# Shaping a nanobody against GspG

The target is the type II secretion system protein GspG C-terminal domain-containing protein from Verrucomicrobiota.

Target sequence: MRTLLLLALLVAALPGCKKRPAPEAPASVQPATPPDPQRDLAELSMAVRAYYLSQGKHPATLDDLVQARCIYRLPTAPPGKKYAIDAKKLEAVLVDQ

Starting nanobody, numbered sequentially: QVQLVESGGGLVQAGGSLRLSCAASGFTLGTADSYWYRQAPGKEREWVAAIAEGNGIARYADSVKGRFTISRDNAKNTVYLQMNSLKPEDTAVYYCNVQSISPGGSFSSYWGQGTQVTVSA

In silico complex, binder last:
């Protein structure tokens, strides 16, 4: 008697931070915008908190925020600067590179 | 027009309890992540607690874990912060914040005006 064992593929239904649609197709035509650290820090900090809320752990890198769909894209930091995560405050900060 | 109104702050002795409320109008709290922040005099605003849209999973800053509880009543469109075992270090203005992603992917963030909590030794 051969028993066909169907391994049910575990559907990875771990939604990211939120259901965040990809940018619409015209994203390839969007004009470049200069860095805006006040706006960008606010958006990144919301993404860090949303990541922690949904995943129950701190993001290890900024790219984790994109992979979990907590943010559409990482903003560009001003010259000589970079964005970093302050895990204790659950926020993004702008630091020297 | 979105409005968030905090209430329930006041003066309490160390070891006491308070319950803060954040009543929302102009949108439905169950569709947004809700947060409590606090700002003590001379300090930067810090995150305290969060509750997820929908399923209501809650997270806390390490400094308040085990003492504070965030909850949401969708029927009353209100988020609560139950604060127990209060310490003088908890003295701050407490702010309600809601964050949502609109269709099309824009973030929105709304803040209340805050409610003062003072914990005396």
């Amino acid at each position: 008697m051969r028993t066909l064992l169907l391994l049910a593929l575990l559907v990875a239904a771990l939604p990211g931070c939120k259901k965040r649609p990809a940018p619409e197709a015209p994203a390839s035509v969007q004009p470049a915008t200069p860095p805006d650290p006040q706006r960008d820090l606010a958006e990144l900090s919301m993404a860090v908190r949303a990541y922690y809320l949904s995943q129950g752990k701190h993001p290890a890198t900024l790219d984790d925020l994109v992979q979990a769909r907590c943010i559409y894209r990482l903003p560009t930091a001003p010259p000589g600067k970079k964005y970093a995560i302050d895990a204790k405050k659950l926020e993004a900060v702008l630091v020297d590179q | 027009q979105v409005q968030l109104v905090e209430s329930g702050g006041g003066l309490v002795q160390a070891g006491g309890s308070l319950r803060l409320s954040c009543a929302a109008s102009g949108f439905t709290l169950g569709t947004a992540d809700s947060y409590w922040y606090r700002q003590a005099p001379g300090k930067e605003r810090e995150w305290v607690a969060a509750i997820a849209e929908g399923n209501g999973i809650a997270r806390y800053a390490d400094s308040v874990k085990g003492r504070f509880t965030i909850s949401r009543d969708n029927a009353k469109n209100t988020v609560y912060l139950q604060m127990n075992s209060l310490k003088p270090e908890d003295t701050a203005v407490y702010y309600c914040n809601v964050q949502s992603i609109s269709p099309g992917g824009s973030f929105s963030s709304y803040w209340g005006q805050g409610t003062q909590v003072t914990v005396s030794a």

Every structure and binding outcome here is predicted rather than measured.

## CDR1 and CDR2 beside the target's Leu53

The first variant is Asp33Leu + Ile51Val. The binder's Asp33, in CDR1, forms a salt bridge with the target's Lys18 and rests against its Leu53, which Ile51 in CDR2 only grazes. The pair makes predicted binding much weaker. No reliable pose emerges, so the cause is unclear, and the starting nanobody remains the working design.

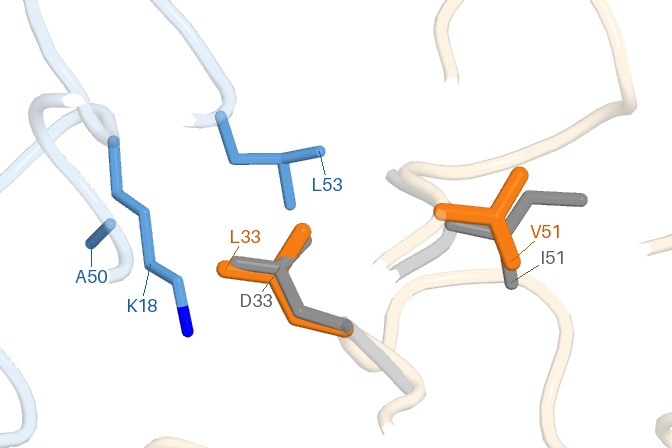
Asp33Leu + Ile51Val laid onto the earlier pose, with old side chains gray, new ones orange and the target's Lys18, Ala50 and Leu53 blue. These views use one predicted model apiece and draw its polar contacts as dashes; the description keeps to bonds found in a majority of the models.

Ala52Tyr + Arg59Ile changes CDR2. Ala52 touches the target's Leu53, while Arg59 lies against its Tyr52, Leu53 and Gly56 and hydrogen-bonds to the Leu53 backbone. The modelled outcome is a large loss, again without a dependable pose. Tyrosine may crowd the site, and isoleucine cannot supply arginine's side-chain hydrogen bond.

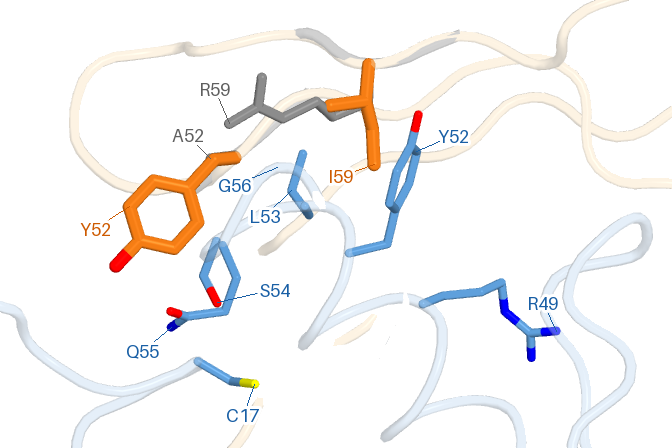
Ala52Tyr + Arg59Ile laid onto the earlier pose near the target's Tyr52, Leu53 and Gly56.

Asp33Asn removes the charge that pairs with the target's Lys18. Against the working design, it is predicted to be about equivalent, and it is not kept. Asn33 still touches Leu53, although the salt bridge goes, as does the contact between the binder's Phe107 and the target's Arg20. The charge seems dispensable when size and shape are preserved.

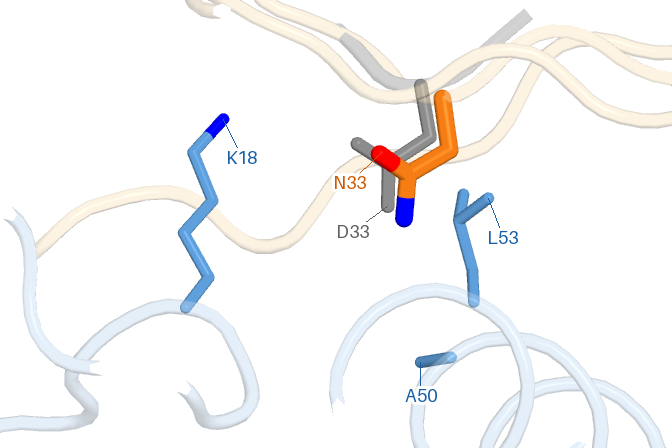
Asp33Asn beside the target's Lys18, Ala50 and Leu53.

## CDR3 and its neighbors along the target helix

Ser109Gln lengthens a CDR3 residue that just brushes the target's Met46. Its computed effect on binding is strongly favorable. Gln109 settles against Met46 and hydrogen-bonds to the target's Arg49, probably because glutamine has the reach that serine lacks and an amide oxygen to accept the bond. It joins the working design.

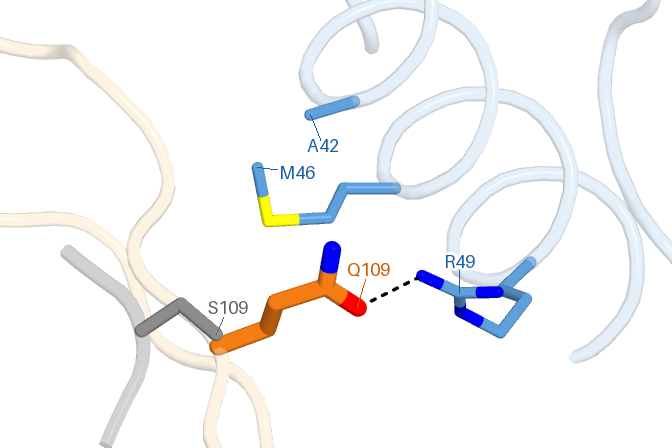
Ser109Gln with the target's Ala42, Met46 and Arg49.

In Ala52Ser + Ile101Arg, the alanine rests on the target's Leu53 and the CDR3 isoleucine now only skims its Lys18. The binder ends up with better predicted binding, and both substitutions are carried forward. Ser52 keeps the Leu53 contact, while Arg101 lies along the target's Arg20 and Pro23 and hydrogen-bonds to its Arg69 backbone. The binder's Gly104 also gains a backbone hydrogen bond with the target's Glu24. Arginine's long reach is a plausible explanation, though serine may contribute.

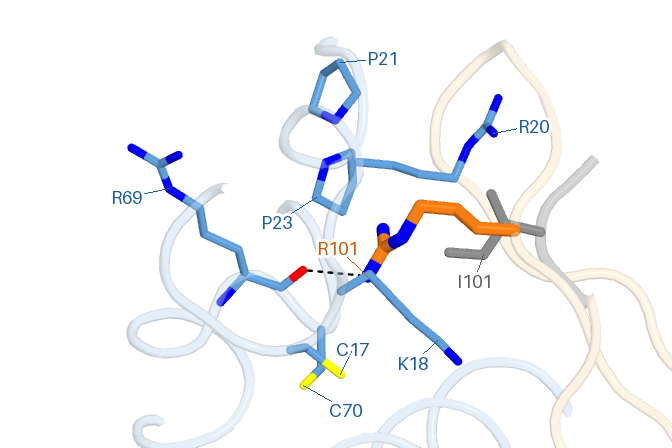
Ile101Arg among the target's Arg20, Pro23 and Arg69.

Asp33Glu + Gln99Met alters the partner of the target's Lys18 along with Gln99, a CDR3 residue that touches the target's Met46 and Arg49 and hydrogen-bonds to both, using the backbone of Met46. What this produces in the model is far weaker binding. The nanobody docks differently, with Glu33 salt-bridged to Arg49 and Met99 against the target's Arg49, Tyr52 and Leu53. The new contacts apparently cannot replace the old arrangement.

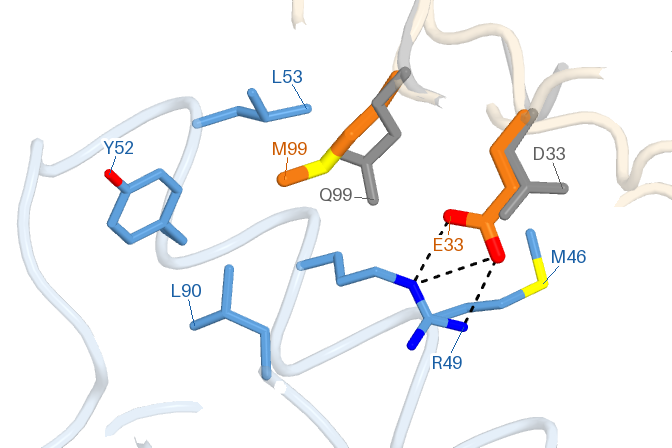
Asp33Glu + Gln99Met near the target's Met46, Arg49 and Leu53, with the old binder laid onto the new pose.

Asp33Thr + Ile57Val replaces that aspartate again, together with a CDR2 isoleucine at the fringe of the target's Leu53. This makes expected binding much weaker, and no convincing pose forms. Threonine's branched shape may fit poorly, but the valine could also be responsible.

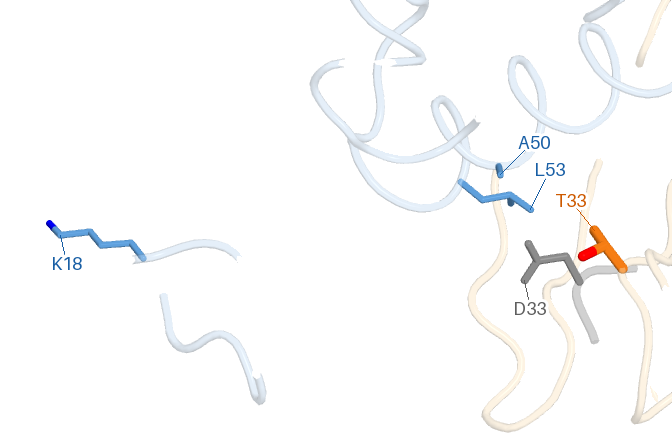
Asp33Thr beside the target's Lys18, Ala50 and Leu53.

Arg101Glu + Phe107Ile reverses the charge beside the target's Arg20 and Arg69 and shrinks a CDR3 residue covering its Met46 and Ala50. The predicted result is a large loss. Glu101 hardly reaches Arg20 or Met46, and Ile107 touches the target's Glu43 and Met46. The binder's Tyr35, Arg59 and Gln99 each lose a hydrogen bond to the target backbone. Glutamate might seem suited to nearby arginines, but it cannot donate the hydrogen bond that Arg101 does.

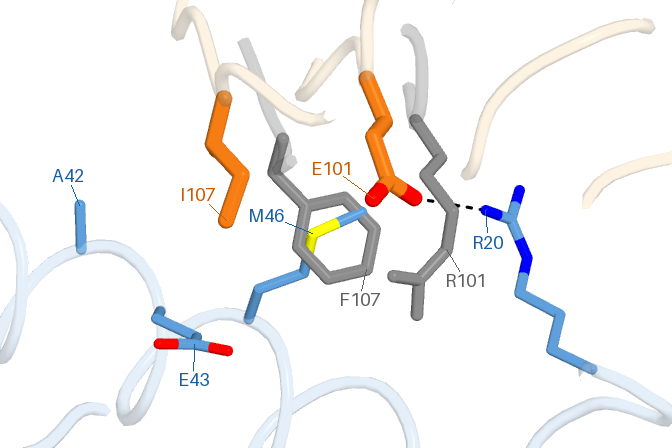
Arg101Glu + Phe107Ile near the target's Arg20, Glu43 and Met46, with the old binder laid onto the new pose.

Gln99Met + Ser108Thr changes the glutamine bonded to the target's Met46 and Arg49, plus a CDR3 serine that grazes Met46. It is predicted to bind far worse than the working design. The pose shifts, Met99 touches only Met46, and Thr108 finds no lasting partner. The binder's Tyr35, Arg101 and Gly104 lose backbone hydrogen bonds to the target, suggesting that the disruption spreads.

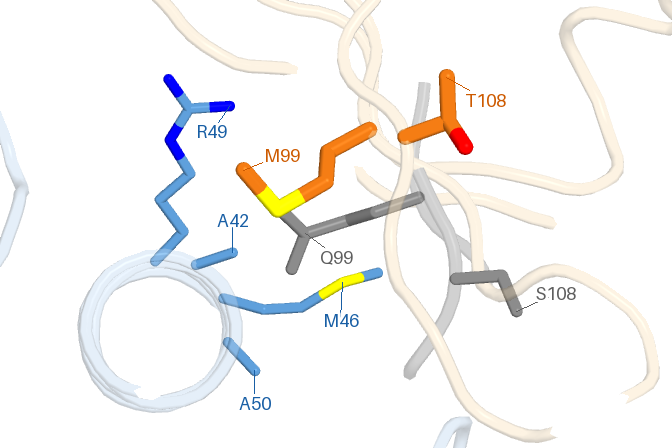
Gln99Met + Ser108Thr with the target's Met46, Arg49 and Ala50.

## The edges near the target's Lys18 and Arg20

Ala50Val + Arg101Gln enlarges a binder CDR2 residue touching the target's Leu53 and shortens the arginine that reaches its Arg20, Pro23 and Arg69. The computed effect is strongly unfavorable, with no trustworthy pose. Crowding at Leu53 and lost reach are both possible causes.

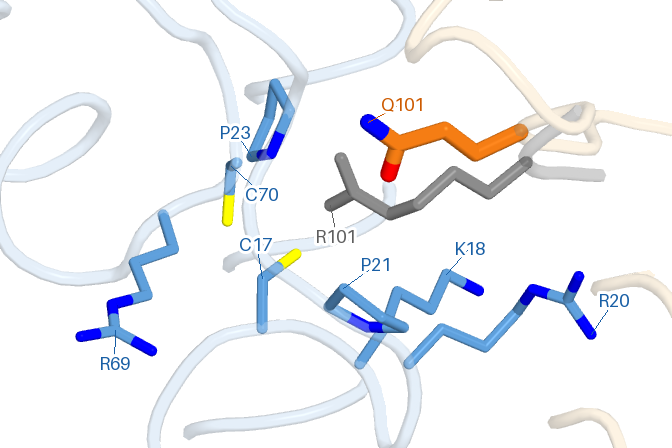
Arg101Gln laid onto the earlier pose near the target's Arg20, Pro23 and Arg69.

Asp33Thr + Glu53Ala removes two binder acids near the target's Lys18: the aspartate pairs with it, and the CDR2 glutamate barely reaches it. The binder ends up much worse in the prediction, with no settled pose. Both variants containing Thr33 behave this way, which casts suspicion on threonine without isolating it.

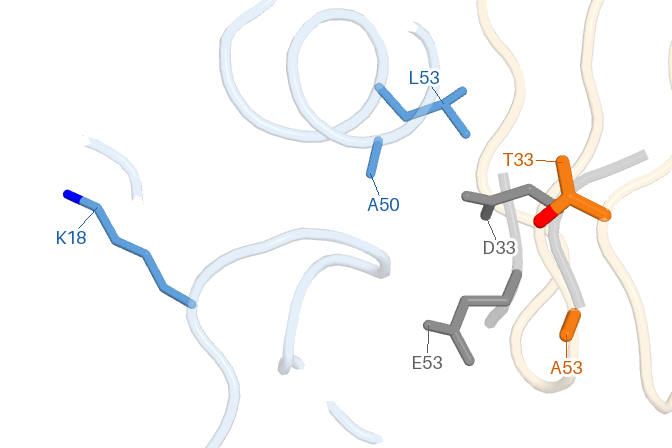
Asp33Thr + Glu53Ala with the target's Lys18, Ala50 and Leu53.

Glu53Arg reverses the charge of that same peripheral glutamate. What it produces is essentially unaltered predicted binding, so the working design stays. Arg53 has no persistent target contact, and the binder's Arg101 and Gly104 let go of the target's Arg20 and Glu24, respectively. Neither these contacts nor the charge here appears crucial.

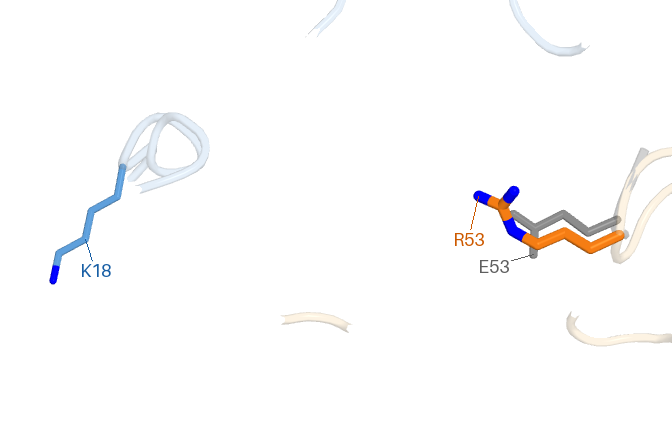
Glu53Arg near the target's Lys18.

## CDR3 around the target's Met46 and Arg49

Gln99Met + Arg101Ile swaps the side chains that hydrogen-bond to the target's Met46, Arg49 and Arg69 for hydrophobic ones. This makes modelled binding far weaker. Met99 lies against the target's Ala42, Met46 and Arg49, and Ile101 touches Met46. The binder's Asn97 picks up a hydrogen bond to Arg49, but its Tyr35, Arg59 and Gly104 each lose one to the target backbone. Hydrophobic contact seems a poor substitute for this polar network.

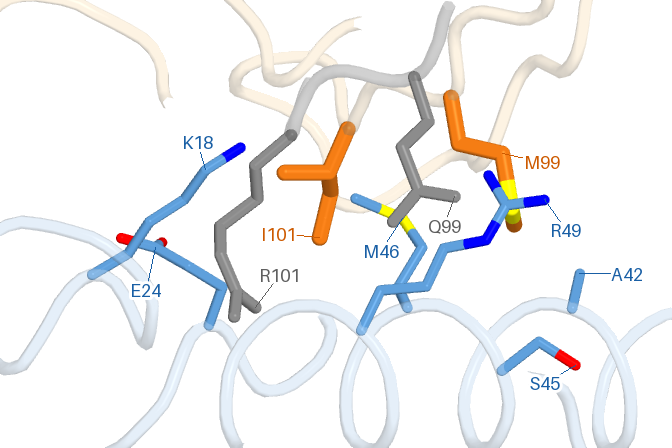
Gln99Met + Arg101Ile near the target's Ala42, Met46 and Arg49, with the old binder laid onto the new pose.

Gln99Met alone replaces the amide linking the target's Met46 backbone and Arg49. The predicted outcome is a large loss. The pose slips, leaving Met99 touching only Met46. Asn97 again bonds to Arg49, while the binder's Tyr35 and Arg59 again lose backbone hydrogen bonds. Glutamine can both donate and accept, which probably holds the helix in register. This substitution could by itself account for the earlier losses in variants containing it.

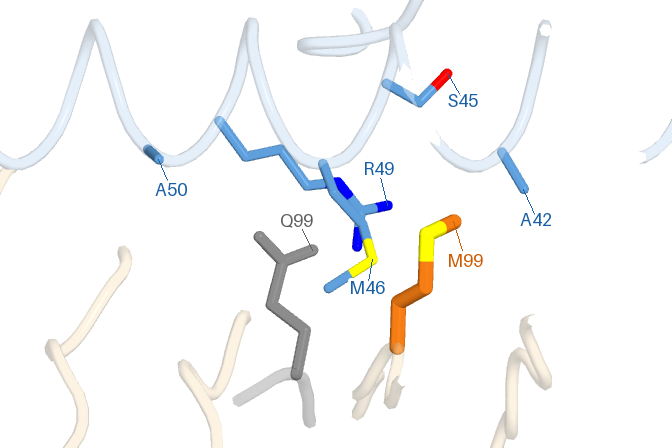
Gln99Met with the target's Met46, Arg49 and Ala50.

Gly104Tyr + Gln109Phe puts aromatic rings in place of the glycine bonded to the target's Glu24 backbone and the glutamine engaging its Met46 and Arg49. Compared with the working design, the prediction is far worse. Tyr104 only brushes the target's Ala25, and Phe109 touches its Ala42. The binder's Tyr35 and Arg101 also lose backbone hydrogen bonds. Phenylalanine cannot hydrogen-bond to Arg49 as glutamine does, though replacing a flexible glycine may matter too.

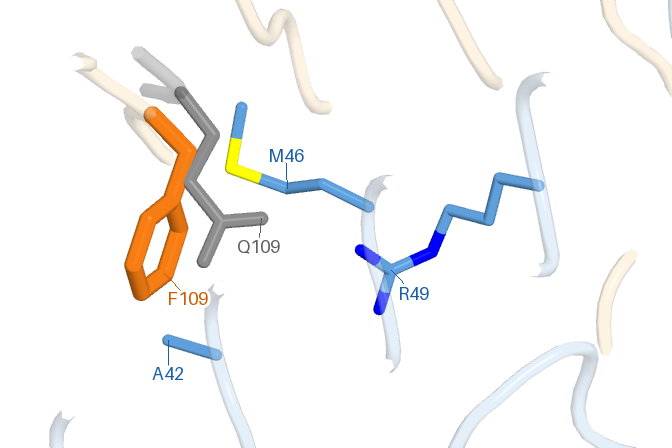
Gln109Phe with the target's Ala42, Met46 and Arg49.

## From the target's Leu53 to its Glu43

Ser52Tyr enlarges the small CDR2 residue resting on the target's Leu53. Its expected effect on binding is strongly unfavorable. The nanobody adopts another pose, where its new tyrosine hydrogen-bonds to the target's Pro79 backbone and touches Lys81. The original site probably has room for alanine or serine but not a ring.

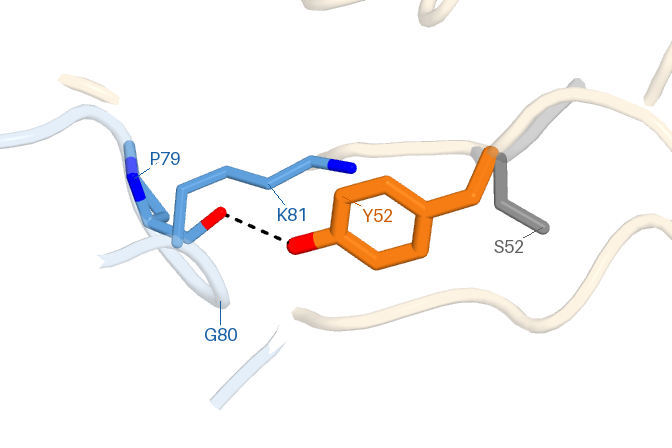
Ser52Tyr near the target's Pro79, Gly80 and Lys81, with the old binder laid onto the new pose.

Asp33Lys + Ser108Ile changes the aspartate paired with the target's Lys18 and the serine at the edge of its Met46. The binder ends up with much poorer predicted binding. Lys33 touches the target's Ala50 and Leu53, Ile108 still only grazes Met46, and the binder's Gly104 loses its bond to Glu24. A long, positive side chain near Lys18 may be unwelcome.

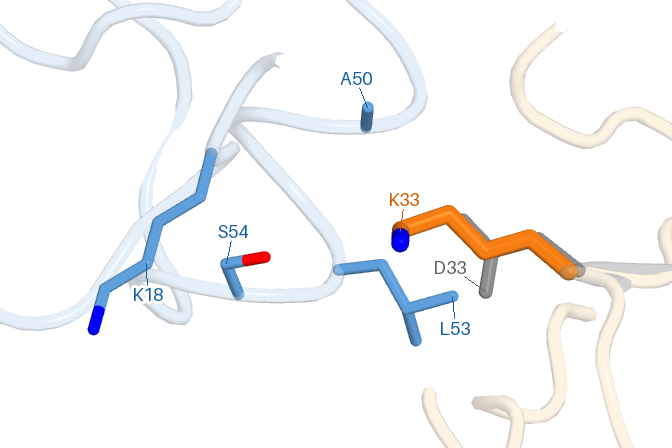
Asp33Lys with the target's Lys18, Ala50 and Leu53.

Ser106Arg + Ser108Ile replaces two CDR3 serines, the first with no stable target contact and the second just touching the target's Met46. What the pair produces is tighter predicted binding, and both are kept. Arg106 forms a salt bridge with the target's Glu43, and the binder's Phe107 gains contact with its Cys70, although Gly104 loses the Glu24 bond. Ile108 remains marginal, so the salt bridge is the likelier explanation, but neither substitution is tested alone.

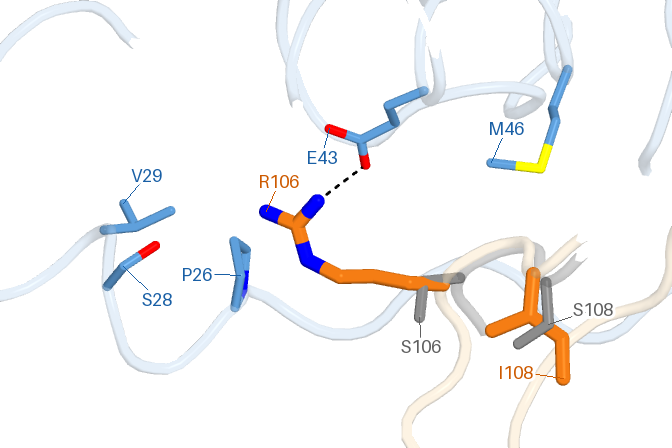
Ser106Arg + Ser108Ile near the target's Glu43 and Met46.

## What this target wants

The best design combines Ala52Ser + Ile101Arg + Ser106Arg + Ser108Ile + Ser109Gln. It has a confidently modelled interface and is predicted to bind far better than the starting nanobody.

Final sequence: QVQLVESGGGLVQAGGSLRLSCAASGFTLGTADSYWYRQAPGKEREWVAAISEGNGIARYADSVKGRFTISRDNAKNTVYLQMNSLKPEDTAVYYCNVQSRSPGGRFIQYWGQGTQVTVSA

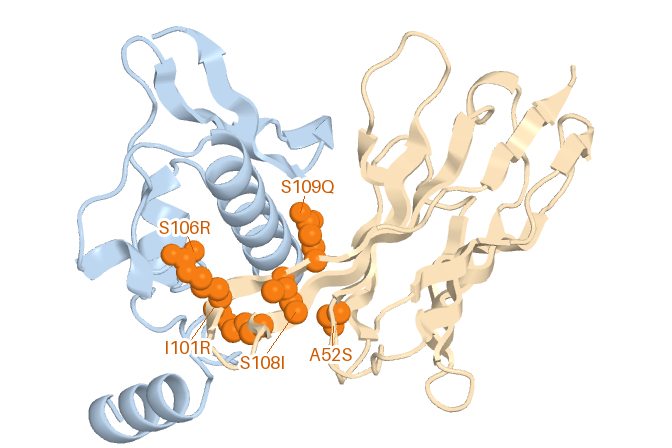
The final complex, with the target pale blue, the binder pale orange and side chains that differ from the start shown as orange spheres.

The predictions favor a polar network around the target's Met46 and Arg49. Glutamines at binder positions 99 and 109 have the clearest support, and Tyr35 and Tyr37 also hydrogen-bond to Arg49. Beside them, the aromatic Phe107 covers the target's Met46, Ala50 and Cys70.

Long, basic binder side chains appear to suit the edges: Arg101 reaches the target's Arg69 backbone, Arg106 pairs with its Glu43, and Arg59 bonds to the backbone of its Tyr52 and Leu53. In the framework, never varied here, Glu44 and Arg45 pair with the target's Lys89 and Glu91, and Trp47 rests on its Tyr52 and Leu90.

Around the target's Leu53, the models favor compact binder residues: alanine at 50, serine or alanine at 52, and aspartate or asparagine at 33. They argue most directly against tyrosine at 52 and methionine at 99. More tentatively, since those substitutions come only in pairs, they disfavor longer or branched residues at 33 and giving up Arg101 or Gln109.